Substitutions at the interface of an antibody Fv with PagR

The surface that this antibody Fv covers on PagR, a transcriptional repressor from Peptoniphilus, runs from a short glycine-proline turn across a pair of strands to the C-terminal helix, with the N-terminal helix at one edge. It mixes nonpolar patches with asparagines and charged side chains.

Target sequence: MKKKIDKLENTAELLKVMAHPIRLRIVKNLIDNGPANVGSMQAKFHIPQPTVSSHLGKLRRAGILIANRNGTEIYYKVENEFILRLAKTLFKN

Starting design: VH: QVQLVQSGAEVKKPGASVKVSCKGSGYTFTRSEIHWVRQAPGQRLEWIGEIIPGYGWIKYNQKFKGRVTLTVDISASTAYMELSSLRSEDTAVYYCARIGYWGINSDKTEIWGQGTLVTVSS VL: DVVMTQSPLSLPVTPGEPASISCRSSQSLYNRNNPAWLNWYLQKPGQSPQLLIYGVDLRYSGVPDRFSGSGSGTDFTLKISRVEAEDVGVYYCMQSTQDPNTFGQGTKVEIK

Here is the predicted structure of the unmutated complex.
Amino acid sequence: MKKKIDKLENTAELLKVMAHPIRLRIVKNLIDNGPANVGSMQAKFHIPQPTVSSHLGKLRRAGILIANRNGTEIYYKVENEFILRLAKTLFKN
Amino acid sequence: QVQLVQSGAEVKKPGASVKVSCKGSGYTFTRSEIHWVRQAPGQRLEWIGEIIPGYGWIKYNQKFKGRVTLTVDISASTAYMELSSLRSEDTAVYYCARIGYWGINSDKTEIWGQGTLVTVSS
Amino acid sequence: DVVMTQSPLSLPVTPGEPASISCRSSQSLYNRNNPAWLNWYLQKPGQSPQLLIYGVDLRYSGVPDRFSGSGSGTDFTLKISRVEAEDVGVYYCMQSTQDPNTFGQGTKVEIK
């Protein structure tokens, strides 16, 4: 039915958003090392801040990451059970 | 192995503050979510908030915002919950819980402290 | 806040028989950020809560396979295929899909 097709479309969109080397690195880092802000990921990956911010935005809009403000900084965390299970398969060992 | 040991029972008067400690044993303290939950006598469990040690991640249940403060002392592997302006309805057992599934190769773990009874009476 | 409503609130059981506990949320737990994060806990008399089921249907490490979770949307169920004496206590569902995390009222399971 139409609702089941919409669910598959949402799953496909999650997979499409994951299918990028920088976004995979961001997701892996957040799962391995906990919440992080843009500056720490920029420094760790040696990637320009606008690039990191753009990828974080895509991940957040897709529901893969959530953001939480603490003082003047915004921290990002993976909070999507499908992505957490997928990441265990993709990045294991 | 991870264990959570909470501070002992407390009796407080209305208007006072209480600070409950939750000491973890183990070397993964900064790779855990620490949640605080309370249970008034005969009542359901109520989530107070969460903190991730070593990171700027703190969330509060808005019901308690302004009265609750969550902190950690990483060197002591200890989390704290401070509740101010106590009322009789704050009488409850306060639990800390550690949730860990950090790292790709780590399985989910969830460990609860033994609980701390806080009694608020006039 | 999402209100979690459990049924029944009291469940006398005979050992060896199945048991079923319902948990209903006041709004759908599926959203664009996450599938349902619905947990089940058991609080045995005099003890802290212990996790049984997370993510609707995933058994926590060490939990016997007689416990199973299911559900979607607003309706969730914990089943115990054959109740044992050590299963007595109060069972709670909890959602963490939407802030704040909220628990059901509890279902007291006891031997009749």
């Amino acid at each position: 039915m139409k609702k089941k097709i919409d669910k598959l479309e949402n799953t496909a969109e999650l997979l499409k958003v994951m299918a990028h080397p920088i976004r995979l690195r961001i997701v892996k880092n957040l799962i391995d090392n906990g919440p992080a802000n843009v500056g720490s990921m920029q420094a760790k990956f040696h990637i320009p801040q606008p690039t990191v911010s753009s990828h974080l935005g895509k991940l957040r809009r897709a529901g893969i990451l959530i953001a939480n403000r603490n003082g003047t900084e915004i921290y990002y965390k993976v909070e999507n059970e499908f992505i957490l299970r997928l990441a265990k398969t993709l990045f294991k060992n | 192995q991870v264990q959570l040991v909470q501070s002992g029972a407390e009796v407080k008067k209305p208007g006072a503050s209480v600070k409950v400690s939750c000491k973890g044993s183990g070397y993964t303290f900064t790779r855990s979510e620490i949640h605080w939950v309370r249970q008034a006598p005969g009542q359901r469990l109520e989530w107070i908030g969460e903190i991730i040690p070593g990171y700027g991640w703190i969330k509060y249940n808005q019901k308690f915002k302004g009265r609750v403060t969550l902190t950690v002392d990483i060197s002591a592997s200890t989390a704290y919950m401070e509740l101010s302006s106590l009322r009789s309805e704050d009488t409850a057992v306060y639990y800390c819980a550690r949730i860990g599934y950090w790292g790709i190769n780590s399985d989910k773990t969830e460990i609860w402290g033994q609980g701390t009874l806080v009694t608020v009476s006039s | 806040d999402v209100v979690m409503t459990q049924s029944p609130l009291s469940l006398p059981v005979t050992p060896g028989e199945p048991a079923s506990i319902s948990c209903r949320s006041s709004q759908s737990l599926y959203n664009r950020n996450n599938p349902a994060w619905l947990n089940w806990y058991l609080q045995k008399p005099g003890q802290s809560p212990q996790l049984l089921i997370y993510g609707v249907d995933l058994r926590y490490s060490g939990v016997p396979d007689r416990f199973s979770g299911s559900g979607s949307g607003t309706d969730f169920t914990l089943k115990i295929s054959r109740v044992e004496a050590e299963d007595v206590g109060v069972y709670y569902c909890m959602q963490s899909t939407q802030d704040p995390n909220t628990f059901g009222q509890g279902t007291k399971v006891e031997i009749k």

All structures and outcomes described here are computed predictions, and none comes from an experiment. Numbering is sequential along each chain and follows no antibody scheme. Binder residues carry the prefix VH or VL, and residues without a prefix belong to PagR. Each candidate is made from, and compared with, the working design, meaning the best design up to that point.

The first candidate carries VH G56->H in CDR-H2, where the glycine backbone hydrogen-bonds to N70. Predicted affinity rises, and this becomes the working design. Histidine keeps the backbone bond and also rests against Y75, so the gain probably comes from covering an aromatic surface that glycine cannot reach.

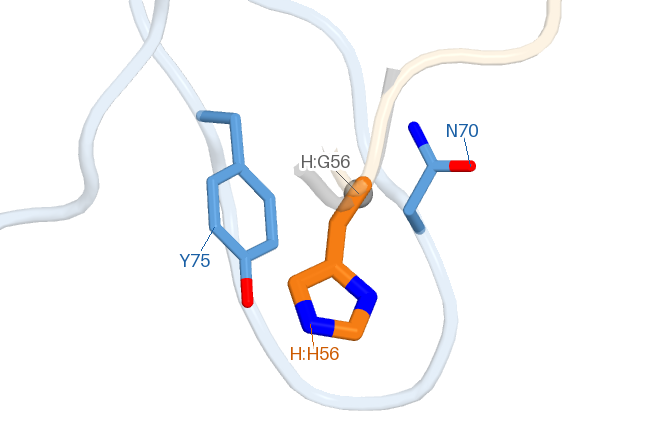
VH G56->H beside N70 and Y75, with the old side chain in gray, the new one in orange and target residues in blue. These views use one predicted model apiece and draw its polar contacts as dashes; some don't hold up in repeat predictions, and the text doesn't count them.

The next candidate combines VH E33->S, VL N33->Y and VL P35->Y. The glutamate forms a salt bridge with K77, the asparagine contacts N10, L14 and the A62 backbone, and the proline grazes N80. Predicted affinity is about the same, and the set is not kept. Serine gives up the salt bridge, VL Y33 meets N10, E13 and A62, and VL Y35 finds no lasting partner. Losses and gains may cancel.

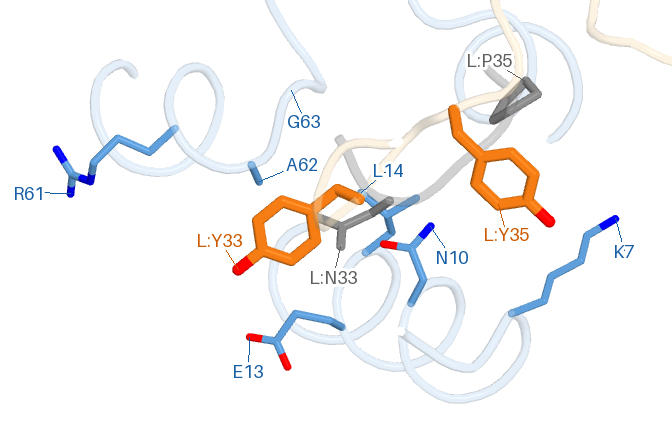
VL N33->Y and VL P35->Y, with target residues including N10, E13, L14 and A62.

VH W57->H replaces a CDR-H2 tryptophan that lies across P35, I66, N68, Y75, Y76 and K77. The substitution is predicted to be severely damaging. The complex cannot be modelled reliably, so the new contacts are unknown, but the small, polar imidazole is probably unable to cover so broad a patch.

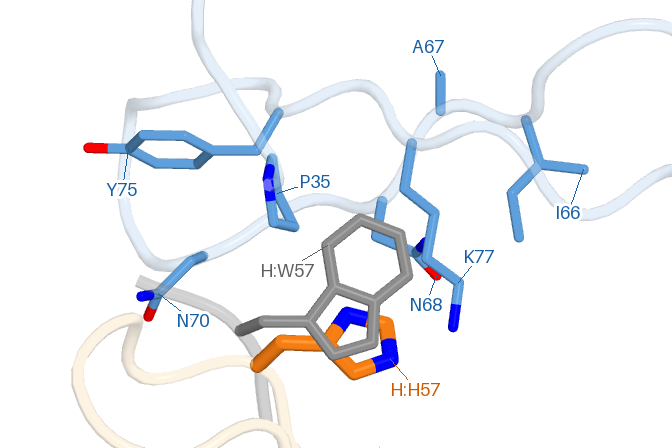
VH W57->H amid P35, I66, N68, Y75 and K77.

Next door, VH I58->S alters a residue whose backbone hydrogen-bonds to N68 and N70. Predicted affinity falls steeply, and no dependable binding arrangement emerges. Serine has the same backbone groups, so the contacts alone do not explain the loss. The isoleucine side chain may help hold this stretch of CDR-H2 in shape.

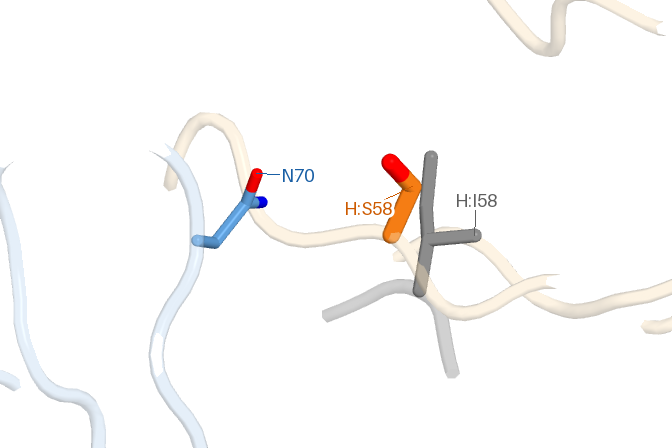
VH I58->S next to N70.

VH H56->I, VH I104->D and VL R32->L are tested together. The histidine contacts N70 and Y75, the CDR-H3 isoleucine sits among I31, A87, K88 and F91, and the arginine brushes A62. The combination is predicted to be damaging. VH I56 retains both partners and adds P35, and VL L32 skims N10, but VH D104 has no stable contact. The cost of putting a carboxylate in a largely nonpolar site is a plausible cause, although it is not tested alone.

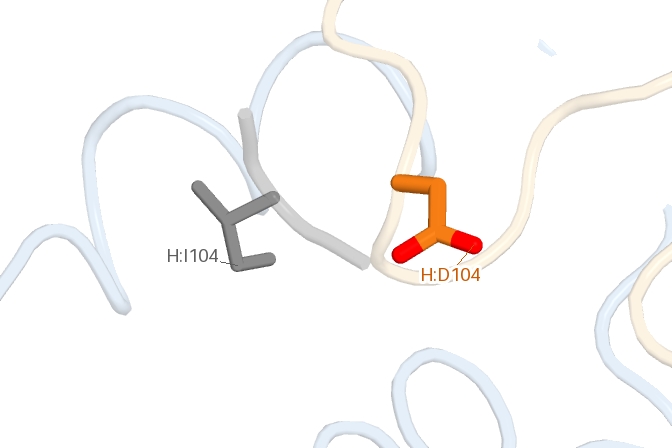
VH I104->D, with the old binder laid onto the new pose and no target residue near enough to draw.

VH W57->F puts phenylalanine in place of the indole that spans P35 and the strand residues around Y75. Predicted affinity falls sharply, and the model cannot place the binder with confidence. Taken with the histidine result, this suggests that an aromatic ring is not enough and that the site needs the size and shape of tryptophan.

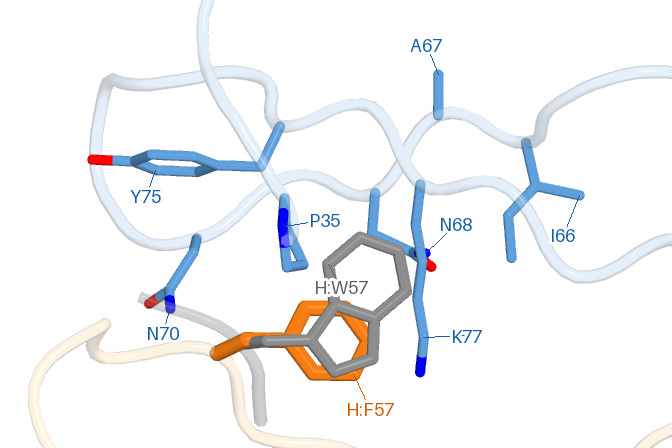
VH W57->F with P35, I66, N68, Y75 and K77.

In VH Y55->W, the original tyrosine lies along N33, G34 and P35 and hydrogen-bonds to the N33 backbone. Here predicted affinity falls. Tryptophan covers the same turn without the hydrogen bond, and the salt bridge from VH E50 to K77 disappears. The larger ring may shift the way the Fv sits on the target.

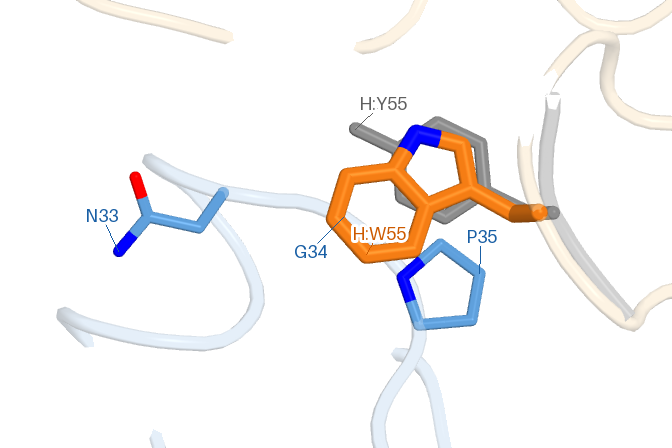
VH Y55->W at the turn formed by N33, G34 and P35.

VL W37->N changes a CDR-L1 tryptophan that leans on E79. It is predicted to be advantageous and joins VH H56 in the working design. Asparagine hydrogen-bonds to the backbone of E79 and E81, and a small amide probably suits this polar segment better than a bulky ring does. The gain comes even though VH E50 loses its salt bridge to K77 and now lies near the like-charged E79.

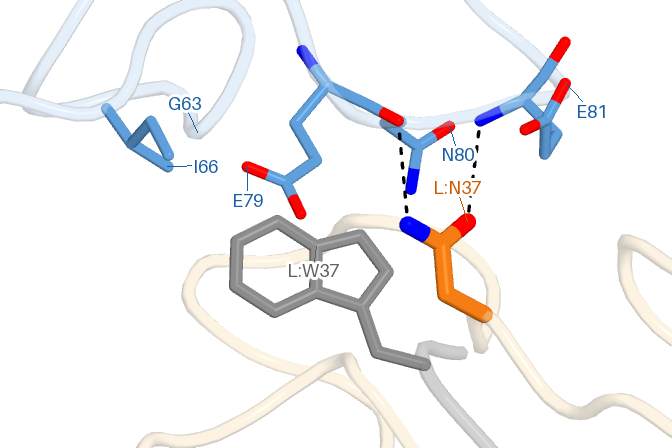
VL W37->N near E79, N80 and E81.

Within CDR-H3, one candidate carries VH I104->K, VH N105->H and VH K108->W. The isoleucine now nestles among K28, I31, A87, F91 and K92, the asparagine only approaches K92 and N93, and the lysine pairs with E81. A large fall in predicted affinity follows. Neither VH K104 nor VH H105 stays in contact with PagR, and VH W108 merely brushes E81. Losing a nonpolar anchor and a salt bridge together is the likely reason.

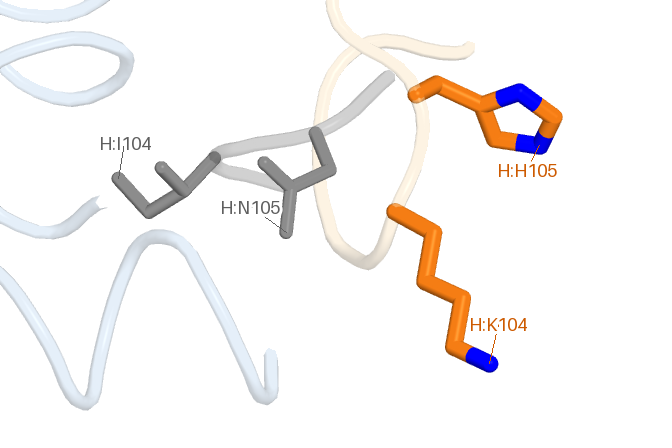
VH I104->K and VH N105->H, with the old binder laid onto the new pose and no target residue within drawing range.

VH Y55->F removes the hydroxyl from the tyrosine that hydrogen-bonds to the N33 backbone. The substitution is predicted to be tolerated, without a gain, so tyrosine stays. Phenylalanine loses the bond but still covers N33, G34 and P35. Alongside the tryptophan result, this implies that the fit of a six-membered ring matters more than the hydrogen bond.

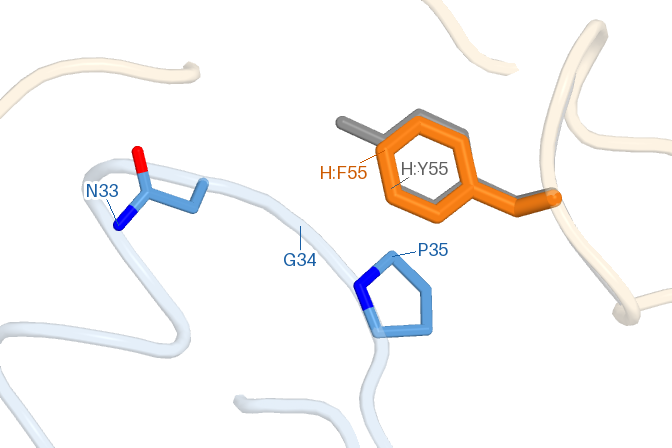
VH Y55->F beside N33, G34 and P35.

With VH I58->T, the residue replaced has a backbone hydrogen bond to N68. Predicted affinity falls. Threonine bonds to N70 instead, and VH Y55 loses contact with N33, which suggests a shifted loop. The loss is milder than with serine, perhaps because threonine retains the branched shape of isoleucine while lacking some of its nonpolar bulk.

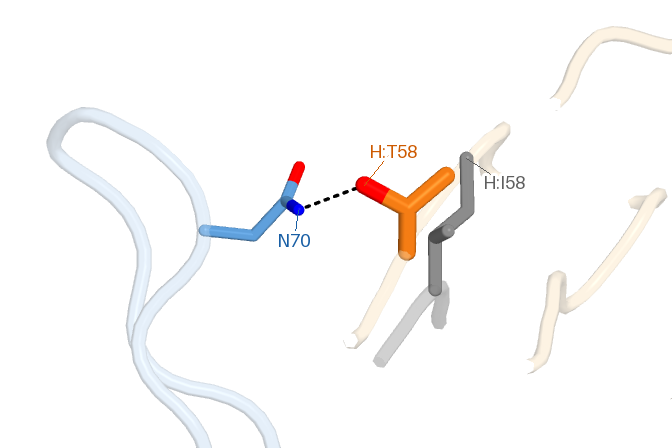
VH I58->T next to N70.

VH S106->M lengthens a CDR-H3 residue whose backbone hydrogen-bonds to K88. Predicted affinity holds level, and serine is retained. Methionine makes the same bond, so the side chain appears to matter little.

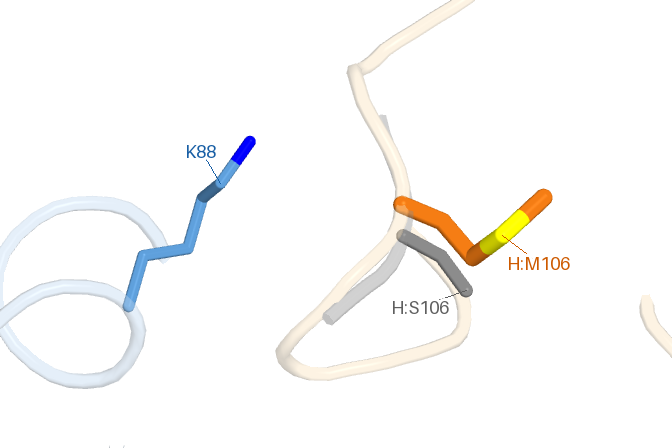
VH S106->M beside K88.

Another candidate groups VH H56->N, VL Y30->L and VL P35->Y. The histidine touches N70 and Y75, the tyrosine lightly meets K7 and N10, and the proline now rests on F82 with its backbone bonded to N80. Together they are predicted to be damaging. VH N56 preserves the histidine's contacts, VL L30 has no persistent partner, and VL Y35 reaches F82 but lacks the N80 bond. That missing bond may contribute, though the substitutions cannot be separated.

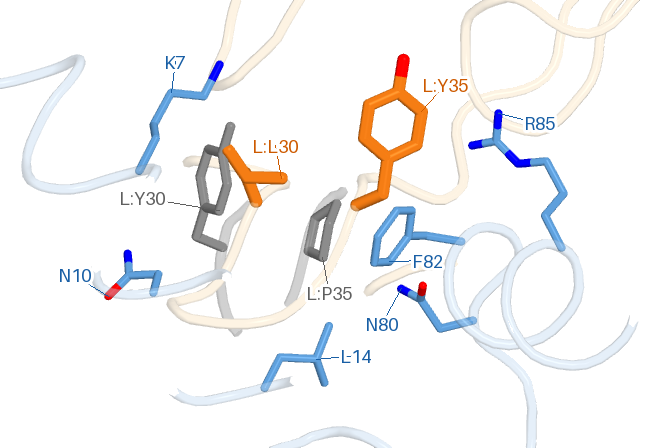
VL P35->Y and VL Y30->L, with target residues including K7, N10, N80 and F82.

VL R32->G, VL L58->I and VL N101->R span the VL loops. The arginine lies against R61 and G63, close to the positive charge of R60, the leucine contacts R85, and the asparagine does not engage the target. Predicted affinity rises, and all three enter the working design. VL R101 forms a salt bridge with E79, VL G32 only grazes A62, and VL I58 still meets R85. Better charge matching is the likely explanation, since an attraction is added and a repulsion removed.

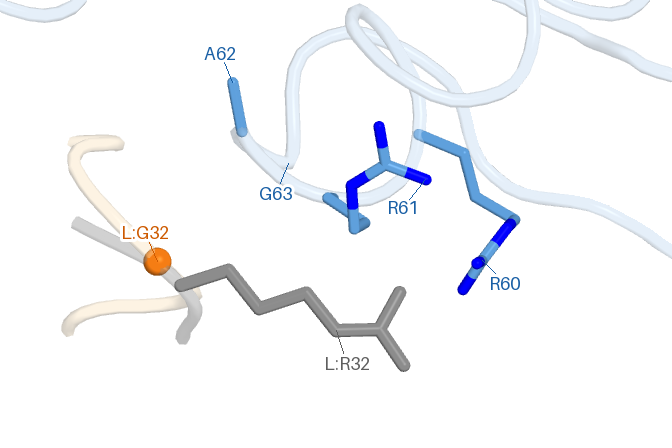
VL R32->G near R60, R61, A62 and G63.

VH D107->E extends an acidic CDR-H3 side chain that by now has only marginal contact with K88. There is no appreciable change in predicted affinity, and aspartate stays. Glutamate makes no lasting contact, consistent with a position that contributes little in this design.

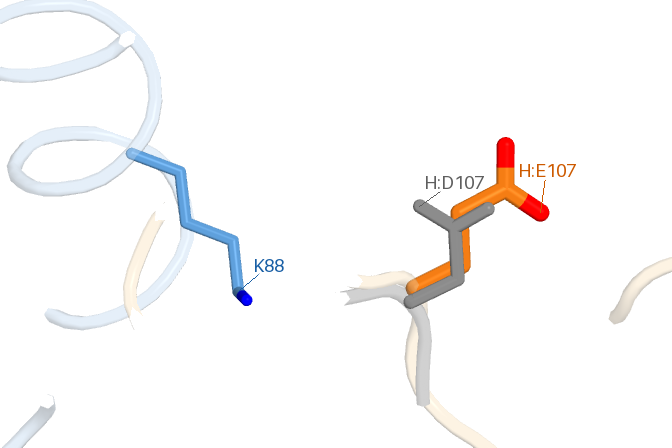
VH D107->E near K88.

In the framework, VL Y54->N replaces a tyrosine that rests against E81. The result is a fall in predicted affinity. Asparagine scarcely reaches E81, and VH Y101 loses its contact with L84. The ring may therefore both cover the target and support the neighboring CDR-H3.

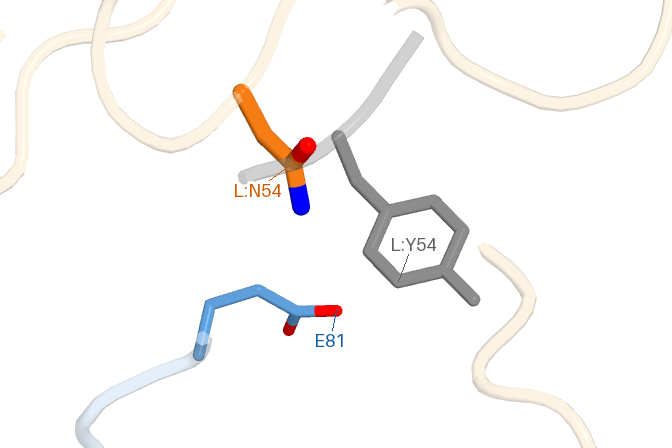
VL Y54->N beside E81.

VL I58->L restores the starting residue at the CDR-L2 position that touches R85. Predicted affinity is essentially unchanged, and the working design keeps isoleucine. Leucine contacts R85 as well. The earlier gain from the grouped VL substitutions thus probably belongs to VL R32->G, VL N101->R or both.

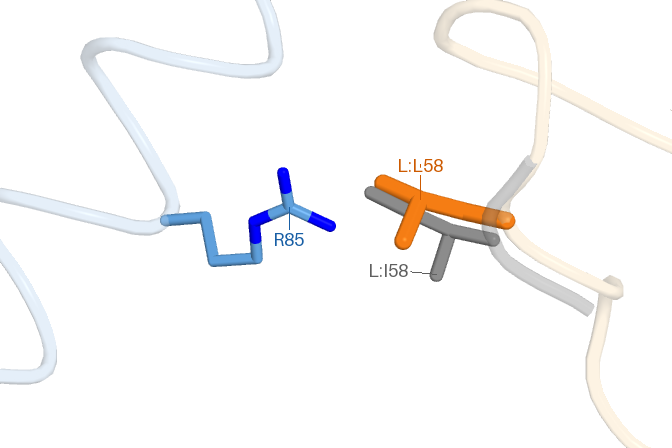
VL I58->L against R85.

VH Y101->W, VH I104->E and VH K108->E together alter CDR-H3, where the tyrosine touches L84, the isoleucine occupies the site around I31, A87 and F91, and the lysine pairs with E81. This candidate is predicted to be strongly damaging. VH W101 takes over G34 and P35 from VH W102, which moves to L84, and VH G103 loses its backbone bond to I31. VH E104 only skims D32, while VH E108 pairs with K88. The loop seems to rearrange, possibly because its nonpolar anchor has become charged, but no single substitution can be blamed.

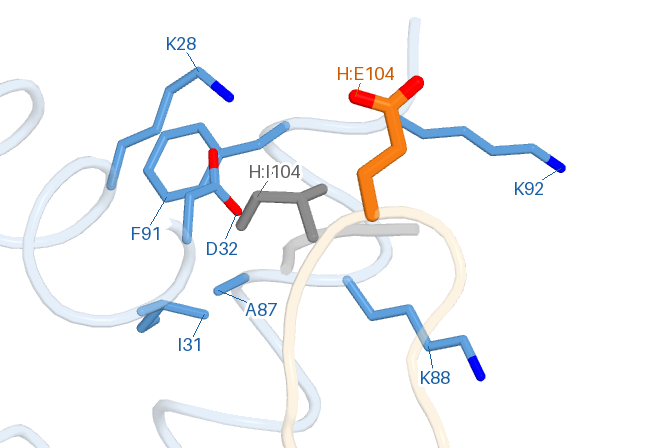
VH I104->E, with target residues including I31, D32, A87, K88 and F91.

The best design overall carries VH G56->H, VL R32->G, VL W37->N, VL L58->I and VL N101->R. Its predicted affinity is far above that of the starting design, and its interface is modelled with confidence.

Final design: VH: QVQLVQSGAEVKKPGASVKVSCKGSGYTFTRSEIHWVRQAPGQRLEWIGEIIPGYHWIKYNQKFKGRVTLTVDISASTAYMELSSLRSEDTAVYYCARIGYWGINSDKTEIWGQGTLVTVSS VL: DVVMTQSPLSLPVTPGEPASISCRSSQSLYNGNNPANLNWYLQKPGQSPQLLIYGVDIRYSGVPDRFSGSGSGTDFTLKISRVEAEDVGVYYCMQSTQDPRTFGQGTKVEIK

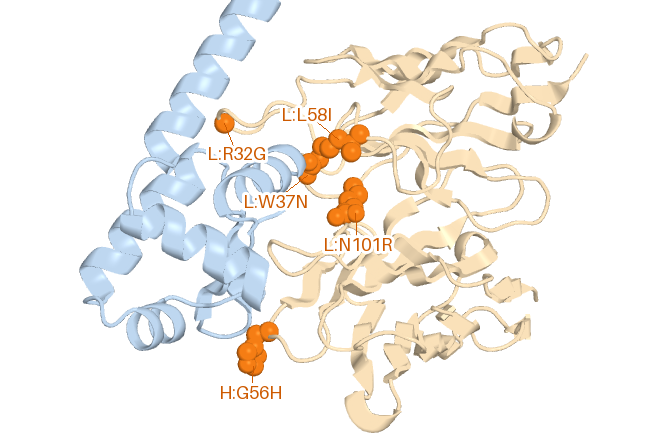
The whole final complex, with PagR in pale blue, the Fv in pale orange and the side chains that differ from the start as orange spheres.

On the strands of PagR and the turn around P35, the predictions favor a closely fitted set of CDR-H2 rings. The clearest preference is for tryptophan at VH 57, where smaller aromatics are very costly. VH 55 takes tyrosine or phenylalanine in preference to tryptophan, and histidine at VH 56 improves on glycine, apparently by reaching Y75. VH 58 favors isoleucine over small hydroxyl-bearing residues, even though it meets the target through its backbone.

Along the helices, the predictions favor a nonpolar side chain at VH 104 against I31, A87 and F91. Every candidate with a charge there fares worse, although each carries other substitutions too. The same caution applies to keeping lysine at VH 108 opposite E81. Around E79 to E81, the favored residues are a small hydrogen-bonding amide at VL 37 and tyrosine at VL 54. Arginine at VL 101, facing E79, is favored jointly with removal of the positive charge at VL 32, near R60. VH 106, VH 107 and VL 58 accept the alternatives tried with little change in predicted affinity.